# Edits to a minibinder against a Corynebacterium PE family protein

Target, a PE family protein from Corynebacterium: MTSGRIQVDVPVARSLLGDLQREADTQIRVHNADIPQVSAGALGRDFGEYEQRLAAAFGRLHDRIARQIVNVKEAAAAADADVALIAAVDVDNAGGFGGQR

Starting binder: SEEELEEEIEKAIEKAEKSGGPPGVAAATIAKEIFKVLKKIKKQSKNPLLLKLNMEIAREIIEEILDDLPEEIREFIENTLGPYIFNQ

The predicted pose of the binder on its target:
Amino acid sequence: MTSGRIQVDVPVARSLLGDLQREADTQIRVHNADIPQVSAGALGRDFGEYEQRLAAAFGRLHDRIARQIVNVKEAAAAADADVALIAAVDVDNAGGFGGQR
Amino acid sequence: SEEELEEEIEKAIEKAEKSGGPPGVAAATIAKEIFKVLKKIKKQSKNPLLLKLNMEIAREIIEEILDDLPEEIREFIENTLGPYIFNQ
Repeated sequence: MTSGRIQVDVPVARSLLGDLQREADTQIRVHNADIPQVSAGALGRDFGEYEQRLAAAFGRLHDRIARQIVNVKEAAAAADADVALIAAVDVDNAGGFGGQR
Repeated sequence: SEEELEEEIEKAIEKAEKSGGPPGVAAATIAKEIFKVLKKIKKQSKNPLLLKLNMEIAREIIEEILDDLPEEIREFIENTLGPYIFNQ
């Protein structure tokens, strides 16, 4: 089948995806430098039973945010690769007769 | 403004810590950690998509934390940090 053209503003799309990847890299570095913690005894004697559960919850929060930042970076990189592929296909189609290589 | 809200939060936490007895100390400690996480997300997420996604995760887990706490502590945190958690 001869491939139809997809209309994308390639330089703008790649710029936005690059910015997102750079932002994700910055956030990963800052996120890993500061891990939330609940010190032993920080809630006082009467609330010590909550310390382990609270520490676990902050650990889950830390881990999920770290994973989300990485997921966003990977999605942006994959989207950028797709945009580059689309642009390359458009050049081939403009230079040749549709779908023939 | 967000700076004014942050200042109000800091004052409420300090008051709970100094004047709220043992429940106040526990509430202040928990609120400080939540506030620290939220400030980091809001100050370092310049991209709106990352801000939105990270805040969604934070809200979900903060709600889980609050559901596990005694009602008095949960209510303090909701009243003190609620606008900061749920505003964009």

All structures and outcomes described here are unverified predictions from a structural model.

## Variant 1

With binder Glu33 to Val, Asn47 to Leu, Ile57 to Trp and Pro70 to Phe, the predicted interaction was greatly weakened. These positions had touched target Phe58, Leu20, the Arg64 region and Phe47, respectively. The model could not place the variant reliably, so no individual edit could be blamed. The starting binder remained the working design.

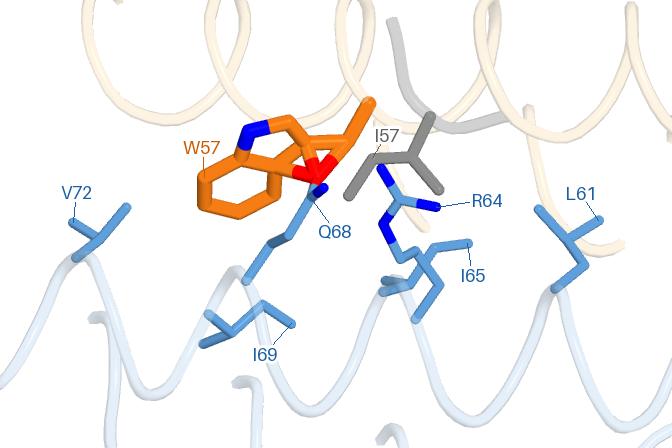
Ile57 to Trp near target Arg64, Ile65 and Gln68, with the old side chain gray, the new one orange and target residues blue. In every panel, a dashed line is a polar contact in that particular model; the text follows the consensus of the predictions, so the two can differ.

## Variant 2

All told, the Thr29 to Lys variant was predicted to bind no differently. This helix 2 position still lay against target Ala42 and Leu43 but lost its hydrogen bond to the Ala42 backbone, suggesting that the bond was dispensable. The edit was not kept.

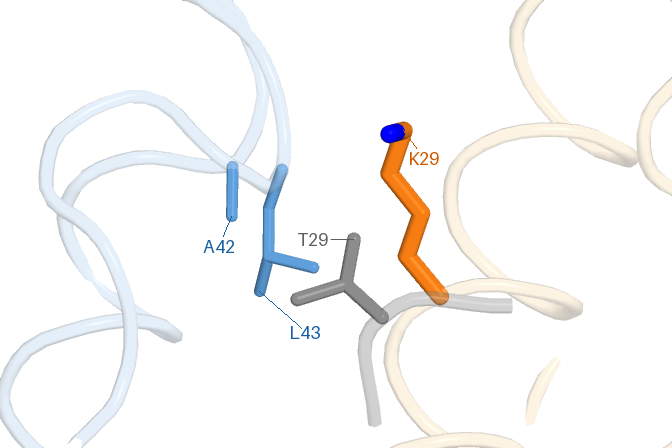
Thr29 to Lys beside target Ala42 and Leu43.

## Variant 3

Introduced into helix 2, Pro22 to Lys, Ala26 to Leu, Val37 to Ala and Lys40 to Gln improved the predicted affinity. Lys22 formed a salt bridge with target Asp46, and the larger Leu26 reached Tyr50 as well as Phe47. Ala37 met target Phe58 instead of Pro36 and Leu61, while Gln40 hydrogen-bonded to both the backbone and side chain of Asp34. Charge pairing and added nonpolar contact may both have helped. All four edits entered the working design.

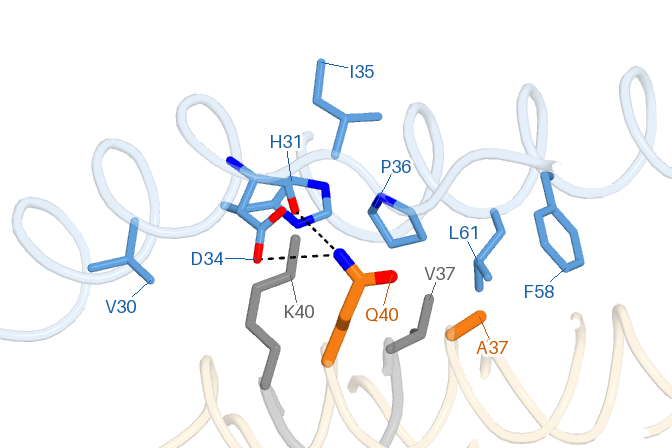
Lys40 to Gln and Val37 to Ala near target Asp34, Pro36, Phe58 and Leu61.

## Variant 4

When Thr29 to Lys and Ala58 to Val were introduced, predicted binding improved. Lys29 kept contact with target Leu43 but left Ala42. In helix 3, Val58 rested against target Leu61, which alanine had only grazed. Because Lys29 had been neutral earlier, better nonpolar filling by valine was the likelier cause, although it was not tested alone. Both edits were carried forward.

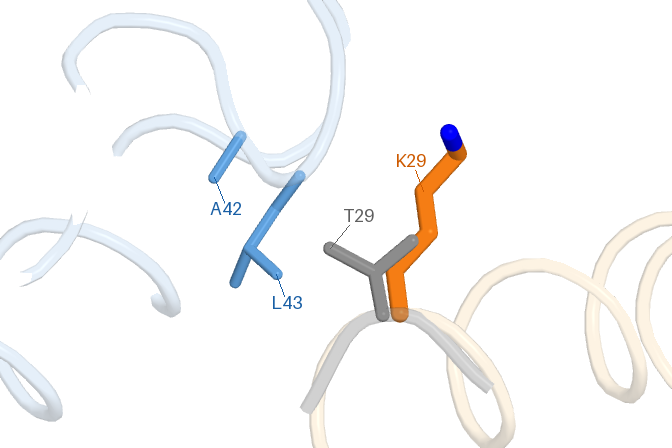
Thr29 to Lys near target Ala42 and Leu43.

## Variant 5

As for Glu33 to Met with Gln40 to Tyr, both in helix 2, the modelled binding was much looser. Met33 retained nonpolar contacts but lacked the glutamate's hydrogen bond to the target Ser39 backbone. Tyr40 lay against target Asp34 and Ile35 without the glutamine's hydrogen bonds. Losing these polar links may have been costly, and neither edit was kept.

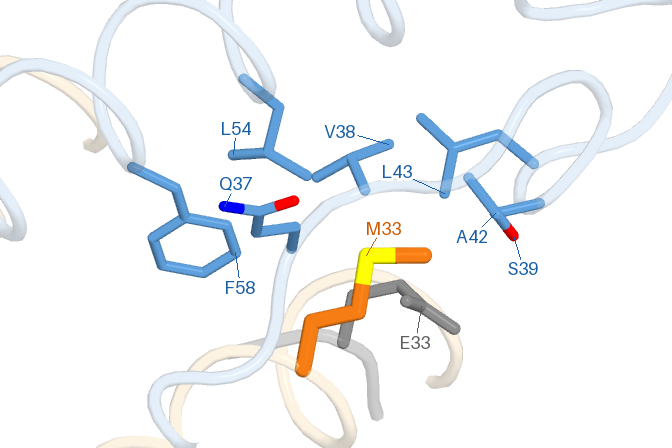
Glu33 to Met among target Val38, Ser39, Ala42, Leu43 and Phe58.

## Variant 6

In the Leu26 to His variant, the predicted interaction was weakened. From helix 2, leucine had spanned target Leu43, Phe47 and Tyr50, whereas histidine touched only Phe47. The flat, polar ring probably fitted this hydrophobic patch less well, and Leu26 stayed.

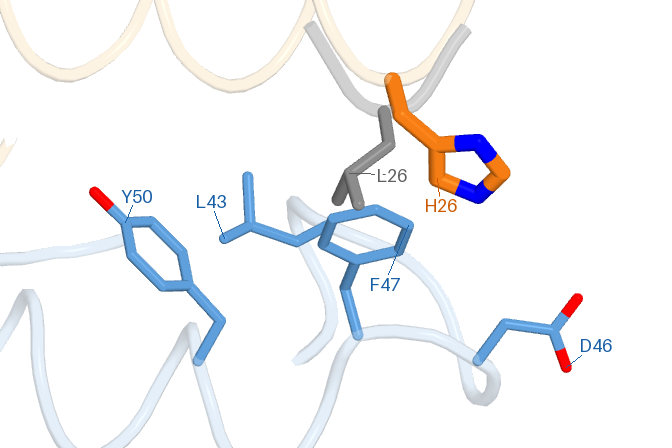
Leu26 to His near target Leu43, Phe47 and Tyr50.

## Variant 7

Overall, the variant with Leu26 to Met, Gln40 to Leu, Ile41 to Leu and Ile65 to Arg was predicted to bind more weakly. Met26 reached only target Phe47, Leu40 made no hydrogen bond to Asp34, and Leu41 lost Leu61. In helix 3, Arg65 gained a backbone hydrogen bond with target Tyr50 but left Leu54 and brought positive charge close to Arg60. Thinner hydrophobic contact and repulsion were plausible causes. The edits were dropped.

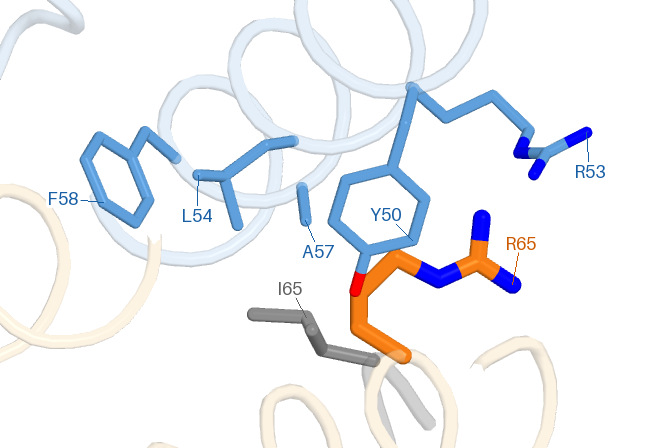
Ile65 to Arg near target Tyr50, Leu54 and Ala57.

## Variant 8

Placed in helix 3, Glu60 to Asp conserved the predicted affinity. The shorter acid still formed the salt bridge with target Arg64, so side-chain length apparently mattered little here. The working design retained Glu60.

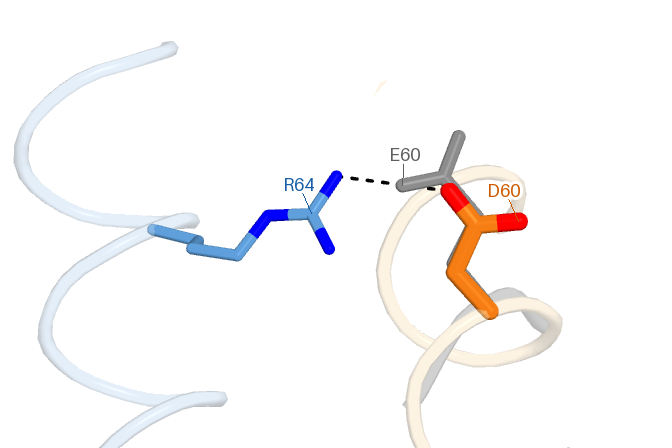
Glu60 to Asp beside target Arg64.

## Variant 9

When Glu33 to Asp was introduced, predicted binding was sharply weakened. Glutamate had extended from helix 2 along target Val38, Ala42 and Leu54 and bonded to the Ser39 backbone. Aspartate instead bonded to the Ser39 side chain and touched Phe58, while binder Lys36 lost its own bond to Ser39. With charge unchanged, shorter reach was the likely problem. Glu33 stayed.

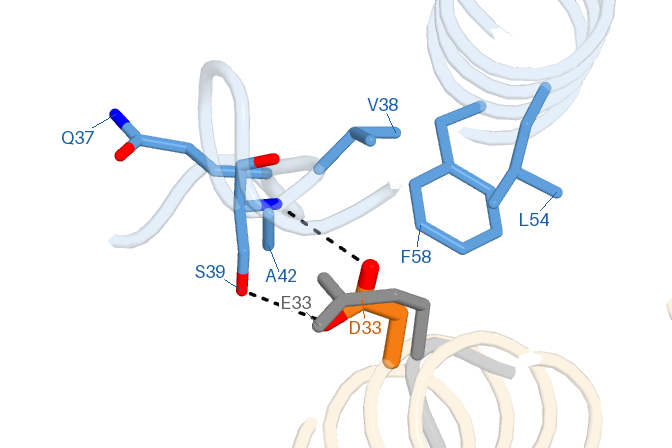
Glu33 to Asp among target Val38, Ser39, Ala42, Leu54 and Phe58.

## Variant 10

With Gln40 to Asn, Asn54 to Phe, Glu60 to Gln and Ile61 to Tyr, the modelled binding was far looser. The shorter Asn40 scarcely reached target Asp34, and neutral Gln60 lost the salt bridge with Arg64. In helix 3, Phe54 added contact with target Ile69, and Tyr61 bonded to the Ala57 backbone. Lost polar contacts or crowding by the rings may have outweighed these gains. None of the edits was kept.

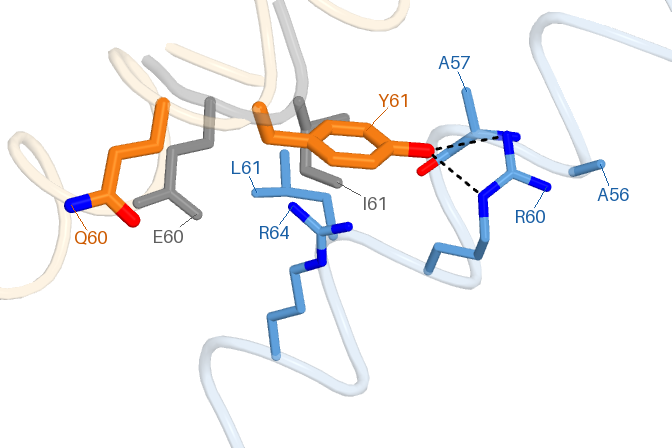
Ile61 to Tyr and Glu60 to Gln near target Ala57, Arg60, Leu61 and Arg64.

## Variant 11

In the Leu50 to Phe variant, the predicted interaction was strengthened. This helix 3 position kept its contacts with target Gln27, Ile69 and Val72 and added Leu20, Glu23 and Ala24. The larger ring probably filled the space between these helical stretches of the target more completely. Phe50 joined the working design.

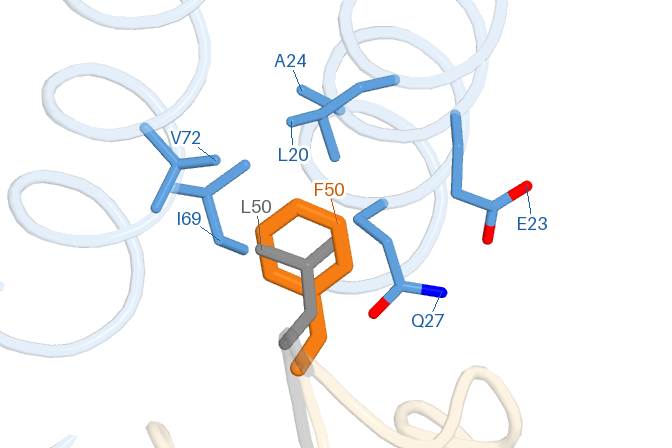
Leu50 to Phe among target Leu20, Glu23, Ala24, Gln27, Ile69 and Val72.

## Variant 12

Taken together, Ile30 to Tyr, Gln40 to Arg, Asn47 to Lys and Ile65 to Met were predicted to weaken binding. In helix 2, Tyr30 extended beyond target Leu43 to Tyr50 and Leu54, and Arg40 traded a hydrogen bond for a salt bridge with Asp34. Lys47 and Met65 kept their predecessors' partners. These contacts did not explain the decline, although binder Glu64 lost its salt bridge with target Arg60. The edits were discarded.

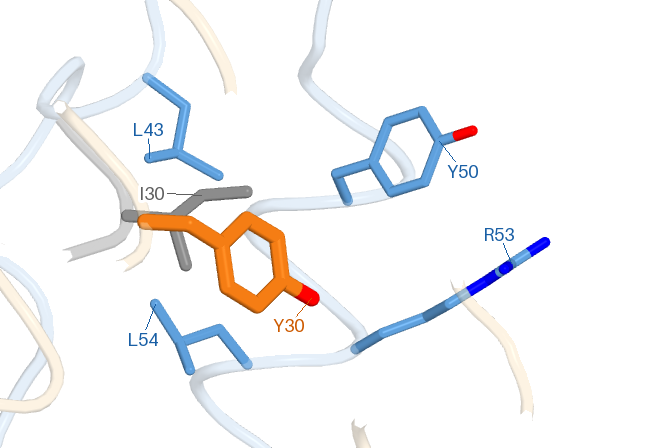
Ile30 to Tyr near target Leu43, Tyr50 and Leu54.

## Variant 13

Introduced into the binder, Leu26 to Asn, Ile34 to Leu, Ile41 to Trp and Ile61 to Leu severely compromised the predicted affinity. Asn26 bonded to target Asp46 but left Leu43 and Tyr50. Leu34 lost target Leu54, and Leu61 in the binder's helix 3 lost Ala57 and Arg60, whereas bulky Trp41 added Phe58. A poorer hydrophobic fit across both helices was a plausible cause, and the working design was unchanged.

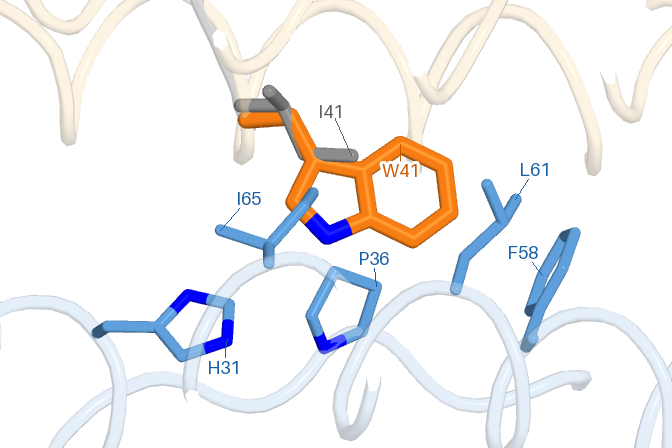
Ile41 to Trp among target Pro36, Phe58, Leu61 and Ile65.

## Variant 14

When Ile30 to Glu, Phe50 to Met, Glu64 to Ile and Pro70 to Met were introduced, predicted binding was greatly weakened. No dependable binding arrangement emerged, so the new contacts were unknown. The edits put a charge where isoleucine had met target Leu43, removed the ring near Ile69 and the acid paired with Arg60, and replaced the loop proline beside Tyr50. Any could have contributed, and none was kept.

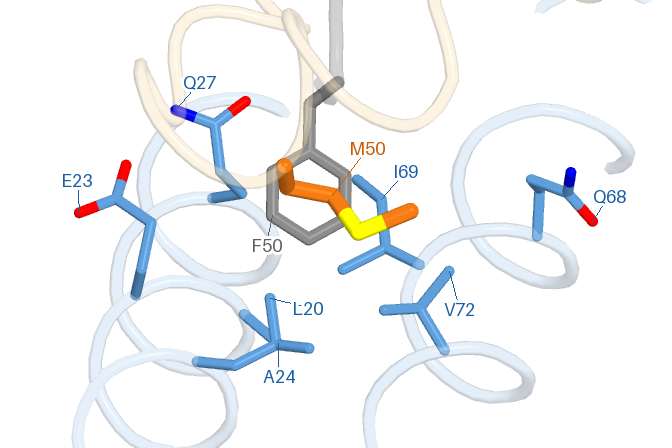
Phe50 to Met near target Leu20, Gln27, Ile69 and Val72, with the variant laid onto the earlier design's pose.

## Variant 15

As for Pro23 to Glu, Gln40 to Leu, Ile62 to Val and Asn79 to Glu, the modelled binding matched that of the working design. Binder positions 23, 62 and 79 made no persistent target contact before or after. Leu40 replaced the hydrogen bond to the target Asp34 backbone with contact against Asp34 and Pro36, suggesting that this bond was not essential. The edits were not adopted.

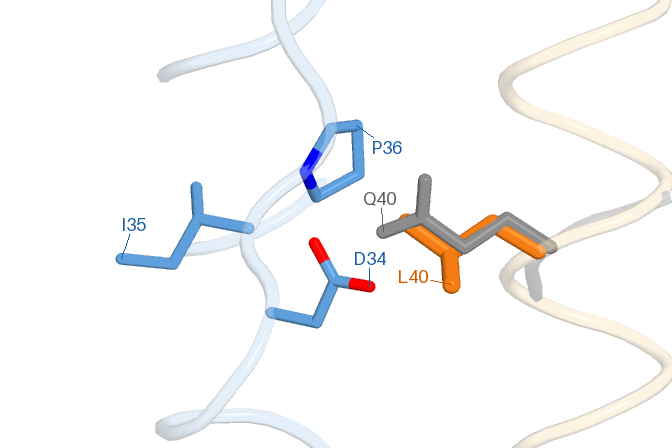
Gln40 to Leu beside target Asp34, Ile35 and Pro36.

## Variant 16

In the Glu33 to Asp variant, now with Phe50 present, the predicted interaction was again greatly weakened. This time aspartate kept the bond to the target Ser39 backbone, so losing that bond could not explain both results. In both, contact with target Ala42 disappeared and binder Lys36 lost its bond to Ser39, suggesting that glutamate's length supported the fit along this loop. Glu33 was retained.

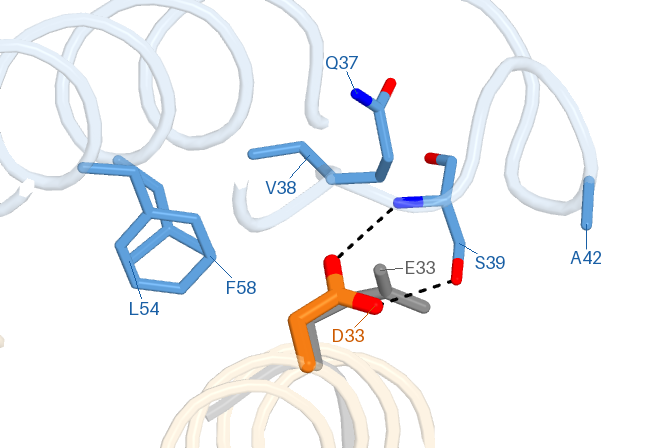
Glu33 to Asp near target Val38, Ser39, Ala42 and Leu54.

## Final design and target preferences

The best design was variant 11, predicted to bind far better than the starting binder. It carried Pro22 to Lys, Ala26 to Leu, Thr29 to Lys, Val37 to Ala, Lys40 to Gln, Leu50 to Phe and Ala58 to Val.

Final binder: SEEELEEEIEKAIEKAEKSGGKPGVLAAKIAKEIFKALKQIKKQSKNPLFLKLNMEIVREIIEEILDDLPEEIREFIENTLGPYIFNQ

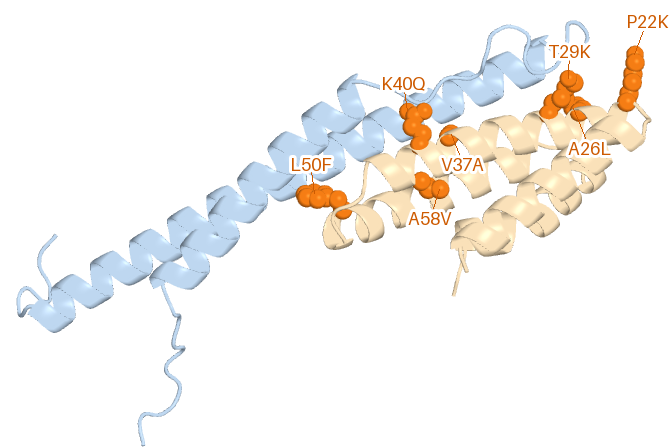
The final complex, with the target pale blue, the binder pale orange and side chains that differ from the start as orange spheres.

The predictions favored a broad hydrophobic face on binder helices 2 and 3. Single edits supported an aromatic ring at position 50, facing target Leu20, Ile69 and Val72, and leucine at 26, against Leu43, Phe47 and Tyr50. Binder Ile30, Ile34, Ile41, Ile57, Val58, Ile61 and Ile65 completed this face, although none was tested alone.

Among polar positions, the predictions most clearly favored glutamate at 33, beside the target's Val38 to Ala42 loop. Complementary charges paired binder Lys22 with target Asp46, Glu64 with Arg60, and either acid at 60 with Arg64. Position 29 accepted threonine or lysine, and position 40 glutamine or leucine.

The predictions argued against aspartate at 33 and histidine at 26. More tentatively, because these edits came in groups, they disfavored charges at 30 or 65, bulky rings in place of the interface isoleucines, and removal of the acids facing the target's arginines.